# Nanobody replacements against ribosome-associated translation inhibitor RaiA

Target, RaiA from Bacteroidota (possibly one domain): MVIDFQSTNFKADRKLLDFISSKLAKLDHFHDRIVNATVYMKVDHVPDKNNKTLEIKINVADTQLFVTEHDRTFEAATDNALMALKNQLVKYKNRQVSS

Starting nanobody, numbered sequentially along the chain: QVQLVESGGGLVQAGGSLRLSCAASGRTSSIHRMGWFRQAQGKEREFVATISLAFGNTYYTNSVKGRFTISRDDATNTVYLQMNSLKPEDTAIYYCAASLSRVGRLDGDLDDFDYWGQGTQVTVSS

Predicted complex (target, then binder):
């Protein structure tokens, strides 16, 4: 899986990018038609500690899935996003798709 | 509760341009995605374009790629559809739609959208 990382107004460190990459690699285990992913990250300028926004877009065959999560850390947002995407991938795999 | 109000429809000659607007009001902080759909007379409502509101990611149906641009004005909770190089087959009622779902398809599944505007007519004459 090819992963593109895009961060806004902050510089994501290598440890975070490696964490997200390893989590996304587990998603490939559940679905063999994932072509690529793009991970968008930003820190919101609000007084709330829950100020990390993450969006993941994945290309699966001829459709695109997305998820947006907000959390106190990008790591927690990633875990929640992958749970949601996994559920959507299972639903997508169980349907016949013609395009 | 979310309310969507479209404007900007009308009659235009083929090759012309129109800009549709969709103003969102109410509990707009729960909206994660907005989009445009259209319905020609006697046909099913079809996806035109969507935009994710967190990062501005866009997706378009193939027949409008390169001619239509969806955009958002963050200051006014308004989404636009700039329609260029209009063709008679673009004639339809255009609907604005909003989704509360944090996860789904970017290619505009009708079932993913929770709120709909009343529509604005676009007519393209030859």
């Amino acid at each position: 899986m090819v992963i593109d990382f895009q961060s806004t107004n902050f510089k994501a460190d290598r440890k975070l990018l490696d964490f997200i990459s390893s989590k996304l690699a587990k998603l490939d285990h559940f679905h063999d038609r994932i072509v690529n992913a793009t991970v968008y990250m930003k820190v919101d300028h609000v007084p709330d500690k829950n100020n990390k926004t993450l969006e993941i877009k994945i290309n699966v065959a001829d459709t695109q899935l997305f998820v947006t999560e907000h959390d106190r850390t990008f790591e927690a947002a990633t875990d929640n996003a992958l749970m949601a995407l996994k559920n959507q991938l299972v639903k997508y795999k169980n349907r016949q798709v013609s395009s | 509760q979310v309310q969507l109000v479209e404007s900007g429809g009308g009659l235009v000659q083929a090759g012309g341009s129109l800009r549709l607007s969709c103003a969102a009001s109410g509990r707009t902080s729960s909206i994660h995605r907005m989009g445009w759909f259209r319905q020609a007379q006697g046909k099913e409502r079809e996806f035109v374009a969507t935009i994710s509101l967190a990062f501005g990611n866009t997706y378009y149906t193939n027949s409008v790629k390169g001619r239509f641009t969806i955009s958002r004005d963050d200051a006014t909770n308004t989404v636009y559809l700039q329609m260029n190089s209009l063709k008679p087959e673009d004639t339809a009622i255009y609907y604005c739609a909003a989704s509360l779902s944090r996860v789904g398809r970017l290619d505009g599944d009708l079932d993913d959208f929770d709120y709909w505007g009343q529509g604005t007519q676009v007519t393209v004459s030859s």

All structures and binding changes here come from computational predictions for each variant, not from measurements.

## Trial 1

What does R105T, in the nanobody's CDR3, do to binding?

Predicted affinity is about the same, and the starting design remains the running best. Arg105 hydrogen-bonds to target Thr63 and rests against Leu65, but lies near the target's positively charged Arg95. Threonine keeps only the Leu65 contact, so relief from charge repulsion may offset the lost bond.

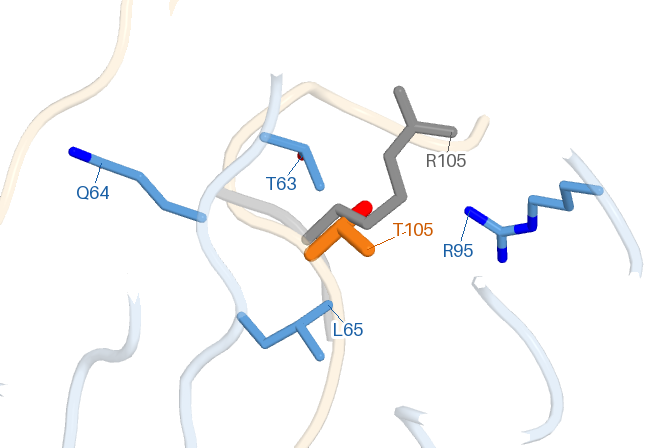
R105T beside target Thr63, Leu65 and Arg95, with the old side chain gray, the new one orange and target residues blue. Dashes in these pictures mark polar contacts in a single prediction; the text goes by what most predictions agree on, which may be fewer bonds.

## Trial 2

How does the nanobody fare with R33N+F55L+G104D+R105K?

It is predicted to bind far worse. In the running best, Phe55 in CDR2 lies across target strand residues 40–42 and 53–55, while Arg33 in CDR1 and the Gly104 backbone both meet target Phe66. The variant cannot be placed reliably on the target, so its contacts are unknown and no single replacement can be blamed.

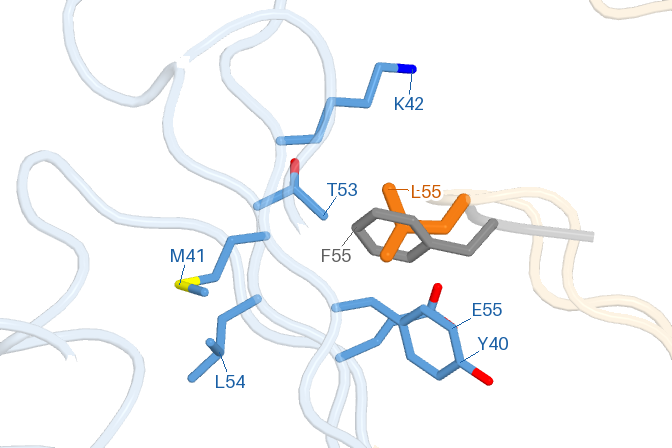
F55L with target Tyr40, Lys42, Thr53 and Glu55.

## Trial 3

What follows from D107Q in CDR3?

The result is a predicted gain, and D107Q enters the running best. Asp107 only grazes target Thr63 and Gln64, and glutamine just brushes Thr63. Removing a negative charge at the interface's edge may help, but these faint contacts do not explain the gain.

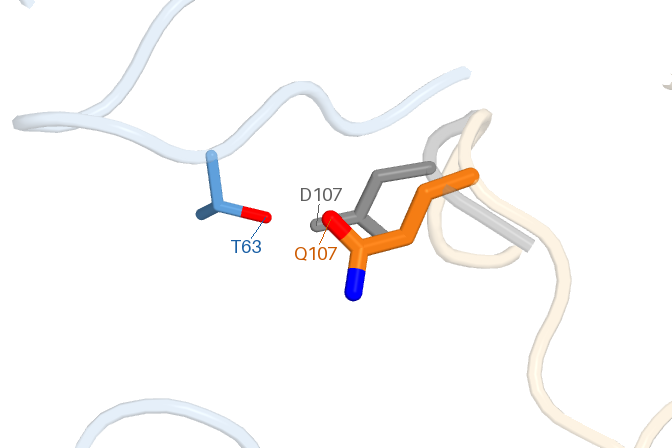
D107Q next to target Thr63.

## Trial 4

With Gln107 in place, what is the effect of R105N?

Predicted affinity is lower. In the running best, Arg105 simply leans on target Leu65. Asparagine keeps that contact and adds a hydrogen bond to target Thr63, so the contacts leave the loss unexplained. An extra hydrogen bond need not help, since polar groups give up bonds with water to form it.

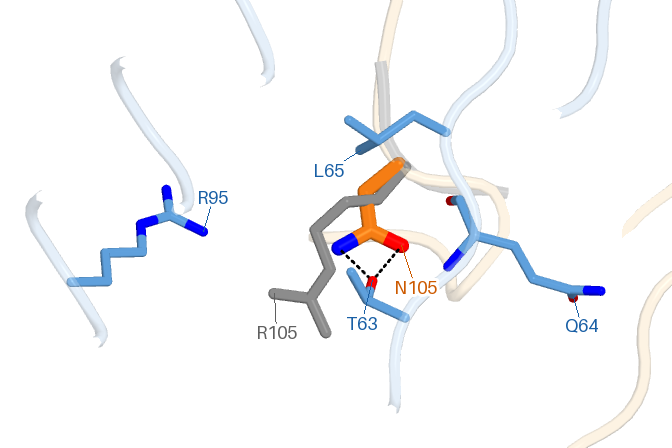
R105N among target Thr63, Gln64, Leu65 and Arg95.

## Trial 5

How does R102W, an aromatic replacement in CDR3, compare?

This variant is predicted to bind worse. Both residues pair their backbone with that of target Thr68, but arginine forms a salt bridge with target Glu69, whereas tryptophan merely lies against it. That acidic side chain probably prefers a charged or polar partner.

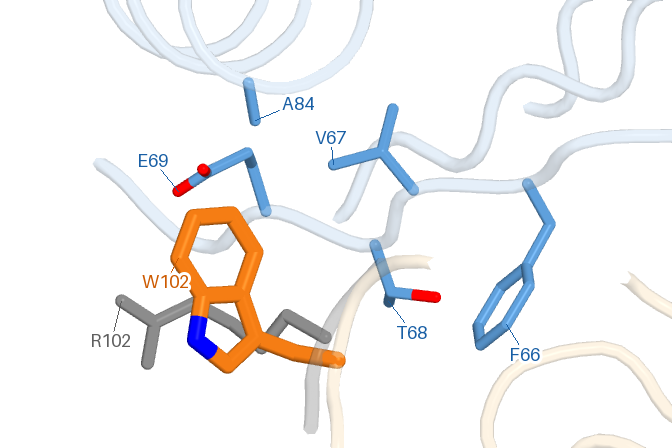
R102W near target Val67, Thr68 and Glu69.

## Trial 6

What happens with F55Y+N57D+R105P+L106E?

There is a large predicted loss, and no dependable binding arrangement emerges. Beforehand, binder Asn57 hydrogen-bonds to target Tyr40 and Glu55, and Leu106 nestles against target Lys57, Gln64 and Phe66. Aspartate might repel Glu55, glutamate might suit the Phe66 surface poorly, and proline might distort CDR3, but their effects cannot be separated here.

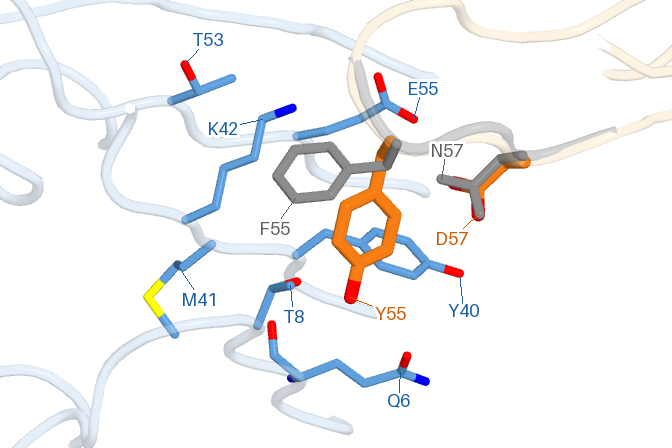
F55Y+N57D laid onto the earlier design's pose, with target Tyr40, Lys42 and Glu55.

## Trial 7

Where does A54V+F55A+S101G+L106Y leave the design?

Predicted affinity is far lower. In the running best, the binder's Ala54 backbone bonds to target Lys42, Ser101 skims target Phe66, and Phe55 and Leu106 lie against the target's strands. Removing one ring and introducing another could spoil that fit, though the modelled complex is too uncertain to show new contacts.

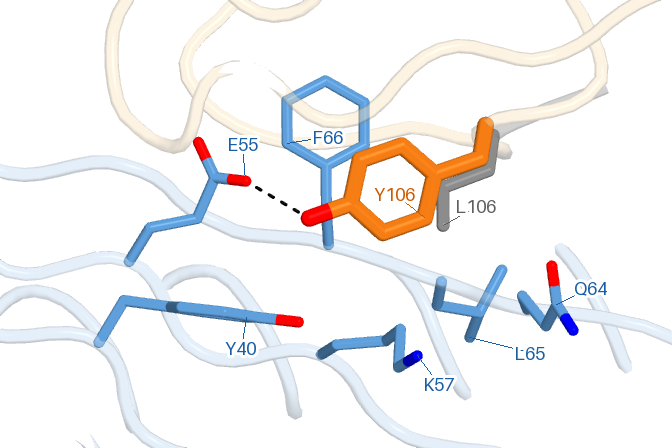
L106Y with target Lys57, Gln64 and Phe66.

## Trial 8

What does F55Y do on its own?

The nanobody is predicted to bind far worse. Phe55 touches target Tyr40, Met41, Lys42, Thr53, Leu54 and Glu55. Tyrosine gains a hydrogen bond to the Lys42 backbone but loses the packing with Met41, Thr53 and Leu54. Its hydroxyl seems to shift the ring out of a snug seat, which may also have contributed in trial 6.

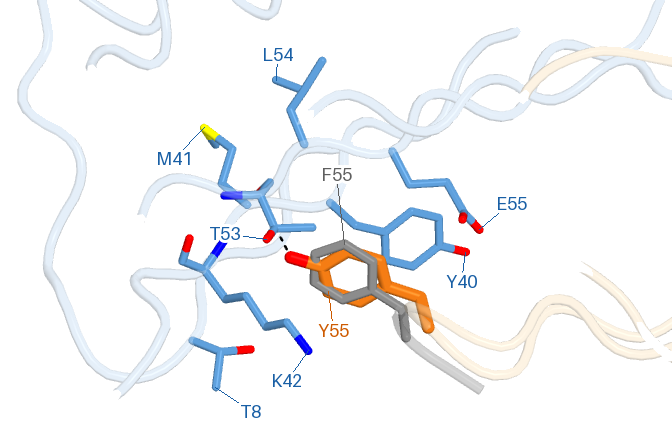
F55Y against target residues 40–42 and 53–55.

## Trial 9

How does R33L+Y59T+R102N+G104V turn out?

It brings a predicted loss. Leu33 scarcely reaches target Phe66, and Thr59 trades tyrosine's packing against target Gln64 for a hydrogen bond to target Lys57. Asn102 turns the salt bridge with target Glu69 into a hydrogen bond, while Val104 preserves the backbone bond to Phe66.

Elsewhere, binder Gln107 engages target Thr63, but Phe55 loses target Leu54 and Asn57 loses its bond to target Tyr40. The cause cannot be pinned on one replacement.

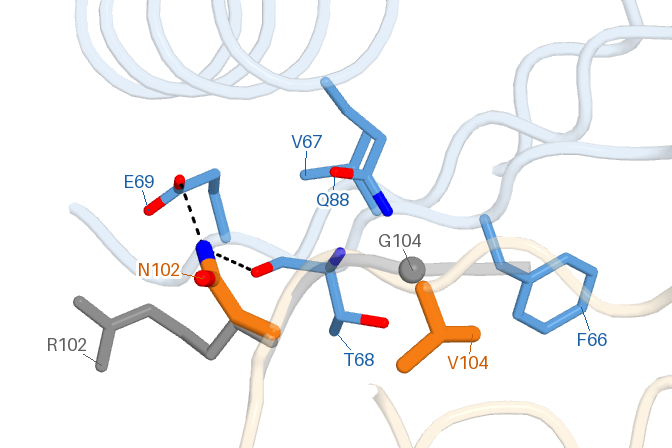
R102N+G104V alongside target Phe66, Thr68, Glu69 and Gln88.

## Trial 10

What comes of adding a methyl group with G104A?

A large predicted loss follows. The backbone hydrogen bond with target Phe66 survives, so the contacts offer no explanation. Glycine may allow a close approach or backbone shape that alanine resists. However, the combination containing the bulkier Val104 suffered less in trial 9, so the penalty does not simply track size.

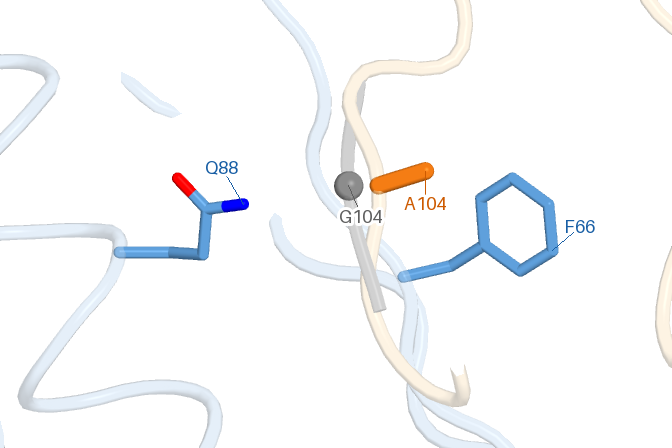
G104A with target Phe66 and Gln88.

## Trial 11

Does V103T alter binding?

Predicted affinity is essentially unchanged, and valine stays. Val103 contacts Val67 on a target strand and Ala84 and Gln88 on a target helix. The similarly shaped threonine loses Ala84 but hydrogen-bonds to the backbone of target Phe66, plausibly an even trade.

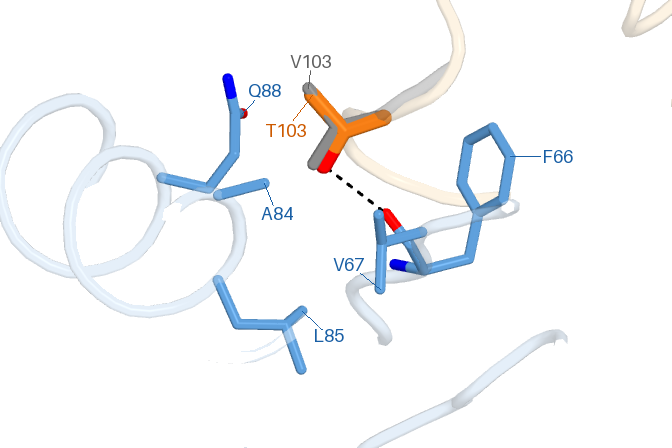
V103T among target Phe66, Val67, Ala84 and Gln88.

## Trial 12

What is the effect of R33K in CDR1?

The variant is predicted to bind about as well, so the running best keeps arginine. Either side chain rests on target Phe66, and with lysine, binder Ser52 meets that ring too. Arginine's particular head group appears dispensable for this contact.

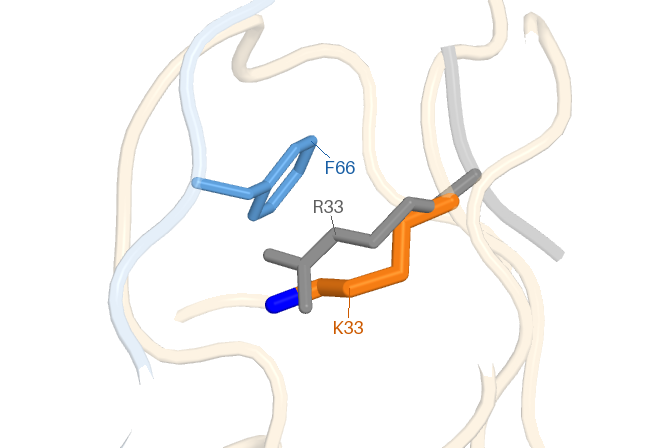
R33K beside target Phe66.

## Trial 13

How does N57L in CDR2 affect the design?

Predicted affinity is higher, and Leu57 joins the running best. Asparagine's hydrogen bonds to target Tyr40 and Glu55 give way to packing against both residues and target Lys57, although binder Phe55 loses touch with target Leu54. The tyrosine ring and the carbon stems of the charged residues probably offer a useful nonpolar surface.

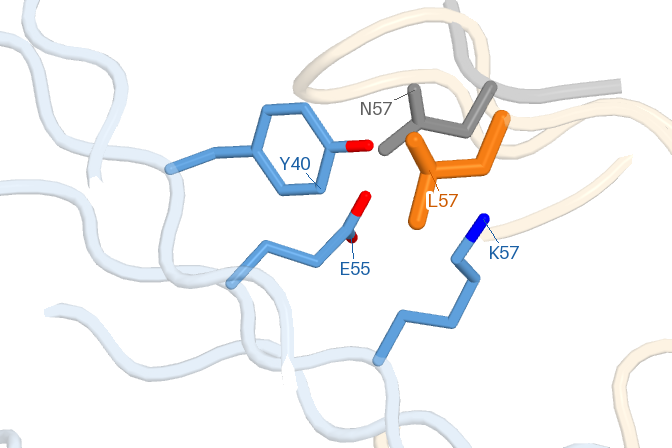
N57L with target Tyr40, Glu55 and Lys57.

## Trial 14

What does R105T do in a design carrying Leu57 and Gln107?

Here it produces a predicted loss. Arg105 now lies against target Leu65 and the helix residue Tyr92, while threonine touches target Thr63 and Tyr92 but misses Leu65. The same replacement kept Leu65 and was neutral in trial 1, suggesting that its effect depends on its surroundings. Leu65 cannot be the whole story, since Asn105 also kept it in trial 4.

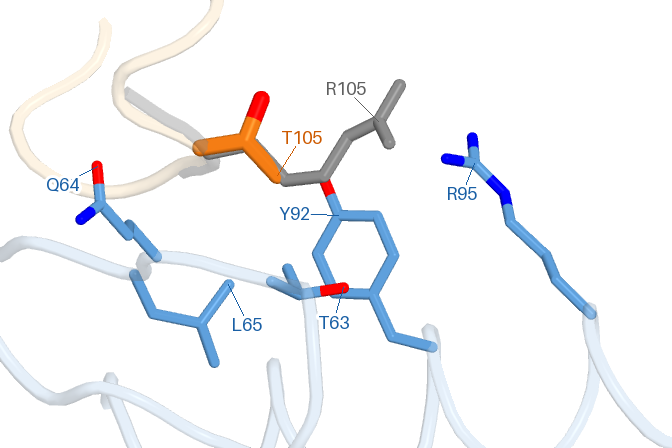
R105T near target Thr63, Leu65 and Tyr92.

## Trial 15

What results from S52R+F55Y+S101R+G104S?

The design is predicted to bind far worse, with no trustworthy placement on the target. Binder Ser52 had hydrogen-bonded to target Glu55, where arginine may be too bulky. The set also includes F55Y and removes Gly104, both costly in single replacements, so several causes are plausible.

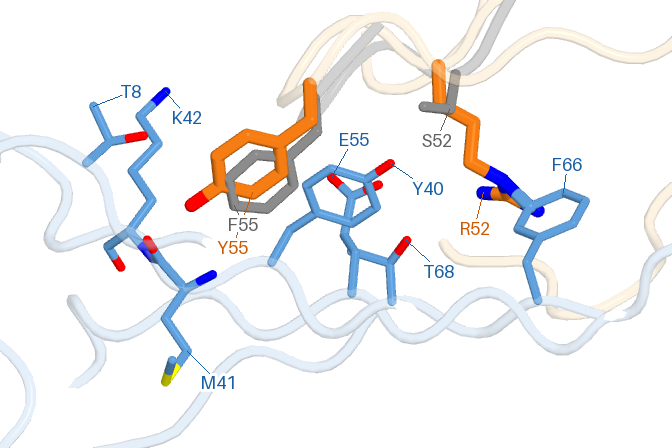
S52R+F55Y with target Tyr40, Lys42, Glu55 and Phe66.

## Trial 16

How does F55G+Y59W+V103T+R105Y compare with the running best?

Its predicted affinity is far lower. Gly55 offers only a backbone bond to target Glu55 in place of the ring's broad packing. Nearby, binder Ala54 loses its bond to target Lys42, and Leu57 leaves target Tyr40.

Trp59 still meets target Gln64, Thr103 retains valine's partners, and Tyr105 spreads over target Thr63, Leu65, Tyr92 and Arg95. The missing Phe55 ring is therefore the likeliest cause, though it is not isolated.

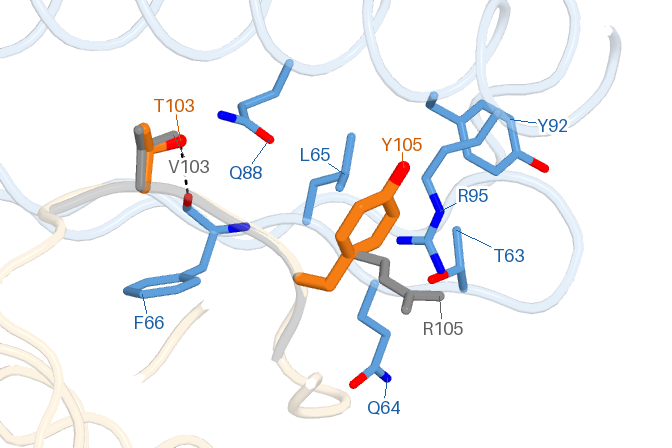
V103T+R105Y among target Leu65, Phe66, Gln88, Tyr92 and Arg95.

## Trial 17

What happens when R33L+M34V+S52T+R105T are made together?

The nanobody is predicted to bind better, and all four pass into the running best. Thr52 keeps serine's hydrogen bond to target Glu55 and adds packing against Glu55 and Phe66. Leu33 maintains the Phe66 contact, while binder position 34 has no consistent target contact before or after.

Thr105 holds target Leu65 and Tyr92 and adds Thr63. Binder Gln107 now also rests on Thr63 and bonds to the backbones of target Asp62 and Gln64. A closer fit in both regions may explain the gain, but the credit belongs to the whole set.

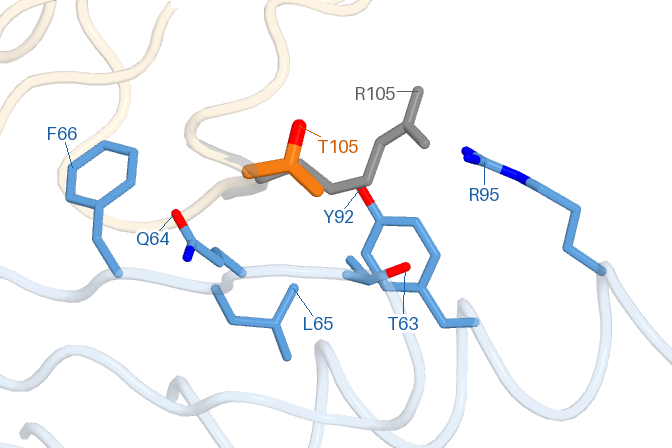
R105T with target Thr63, Gln64, Leu65 and Tyr92.

## Trial 18

What does R102N do by itself?

Predicted affinity holds about level, and Arg102 is retained. Asparagine preserves the backbone pairing with target Thr68, adds another bond to that backbone, and replaces the salt bridge to target Glu69 with a hydrogen bond. Binder His32 also comes against Thr68. These contacts may compensate for the lost charge in a way that tryptophan's could not.

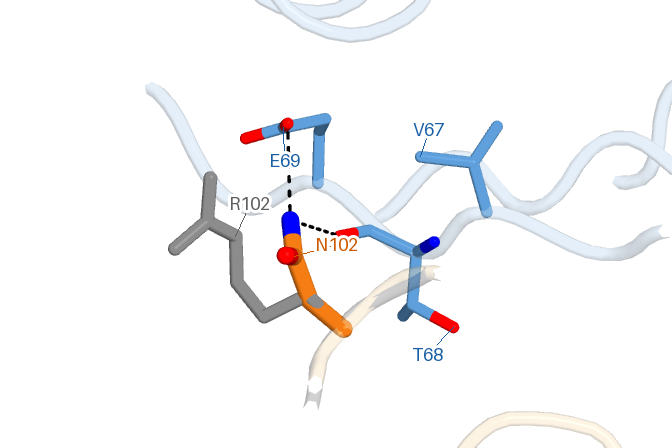
R102N beside target Val67, Thr68 and Glu69.

## What RaiA wants from a binder

The overall best design, from trial 17, carries R33L+M34V+S52T+N57L+R105T+D107Q. It is predicted to bind far better than the starting nanobody, and its interface is modelled with confidence.

Its sequence is: QVQLVESGGGLVQAGGSLRLSCAASGRTSSIHLVGWFRQAQGKEREFVATITLAFGLTYYTNSVKGRFTISRDDATNTVYLQMNSLKPEDTAIYYCAASLSRVGTLQGDLDDFDYWGQGTQVTVSS

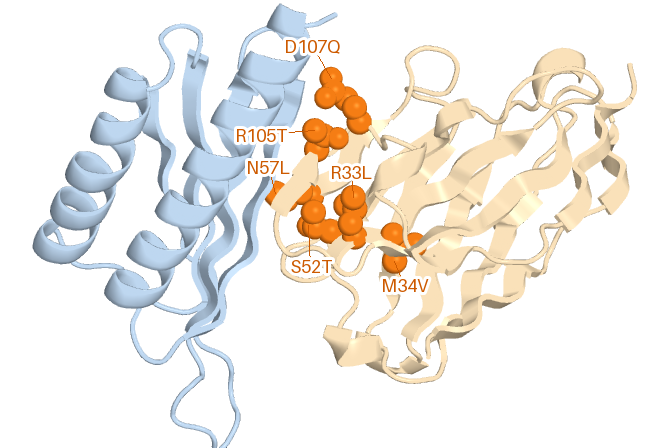
The whole final complex, with the target pale blue, the binder pale orange and side chains that differ from the start as orange spheres.

In CDR2, the predictions favor nonpolar cover for the target strands around Tyr40 and Glu55: phenylalanine at binder position 55 and leucine at 57. A small hydroxyl-bearing residue at 52 bonds to target Glu55, while position 33 can meet target Phe66 with arginine, lysine or leucine.

In CDR3, they favor backbone pairing of binder positions 102, 104 and 106 with target Thr68, Phe66 and Gln64. The preferred residues are arginine or asparagine at 102, valine or threonine at 103, glycine at 104, and glutamine over aspartate at 107. Threonine at 105 depends on context. Leu106 supplies packing and Asp109 forms a salt bridge with target Arg95, though neither is tested alone.

The predictions argue against tyrosine at binder position 55, tryptophan at 102, alanine at 104 and asparagine at 105. Every combination that shrinks Phe55 also brings a large predicted loss. Above all, they favor preserving that ring and Gly104, even when a replacement keeps or adds a hydrogen bond.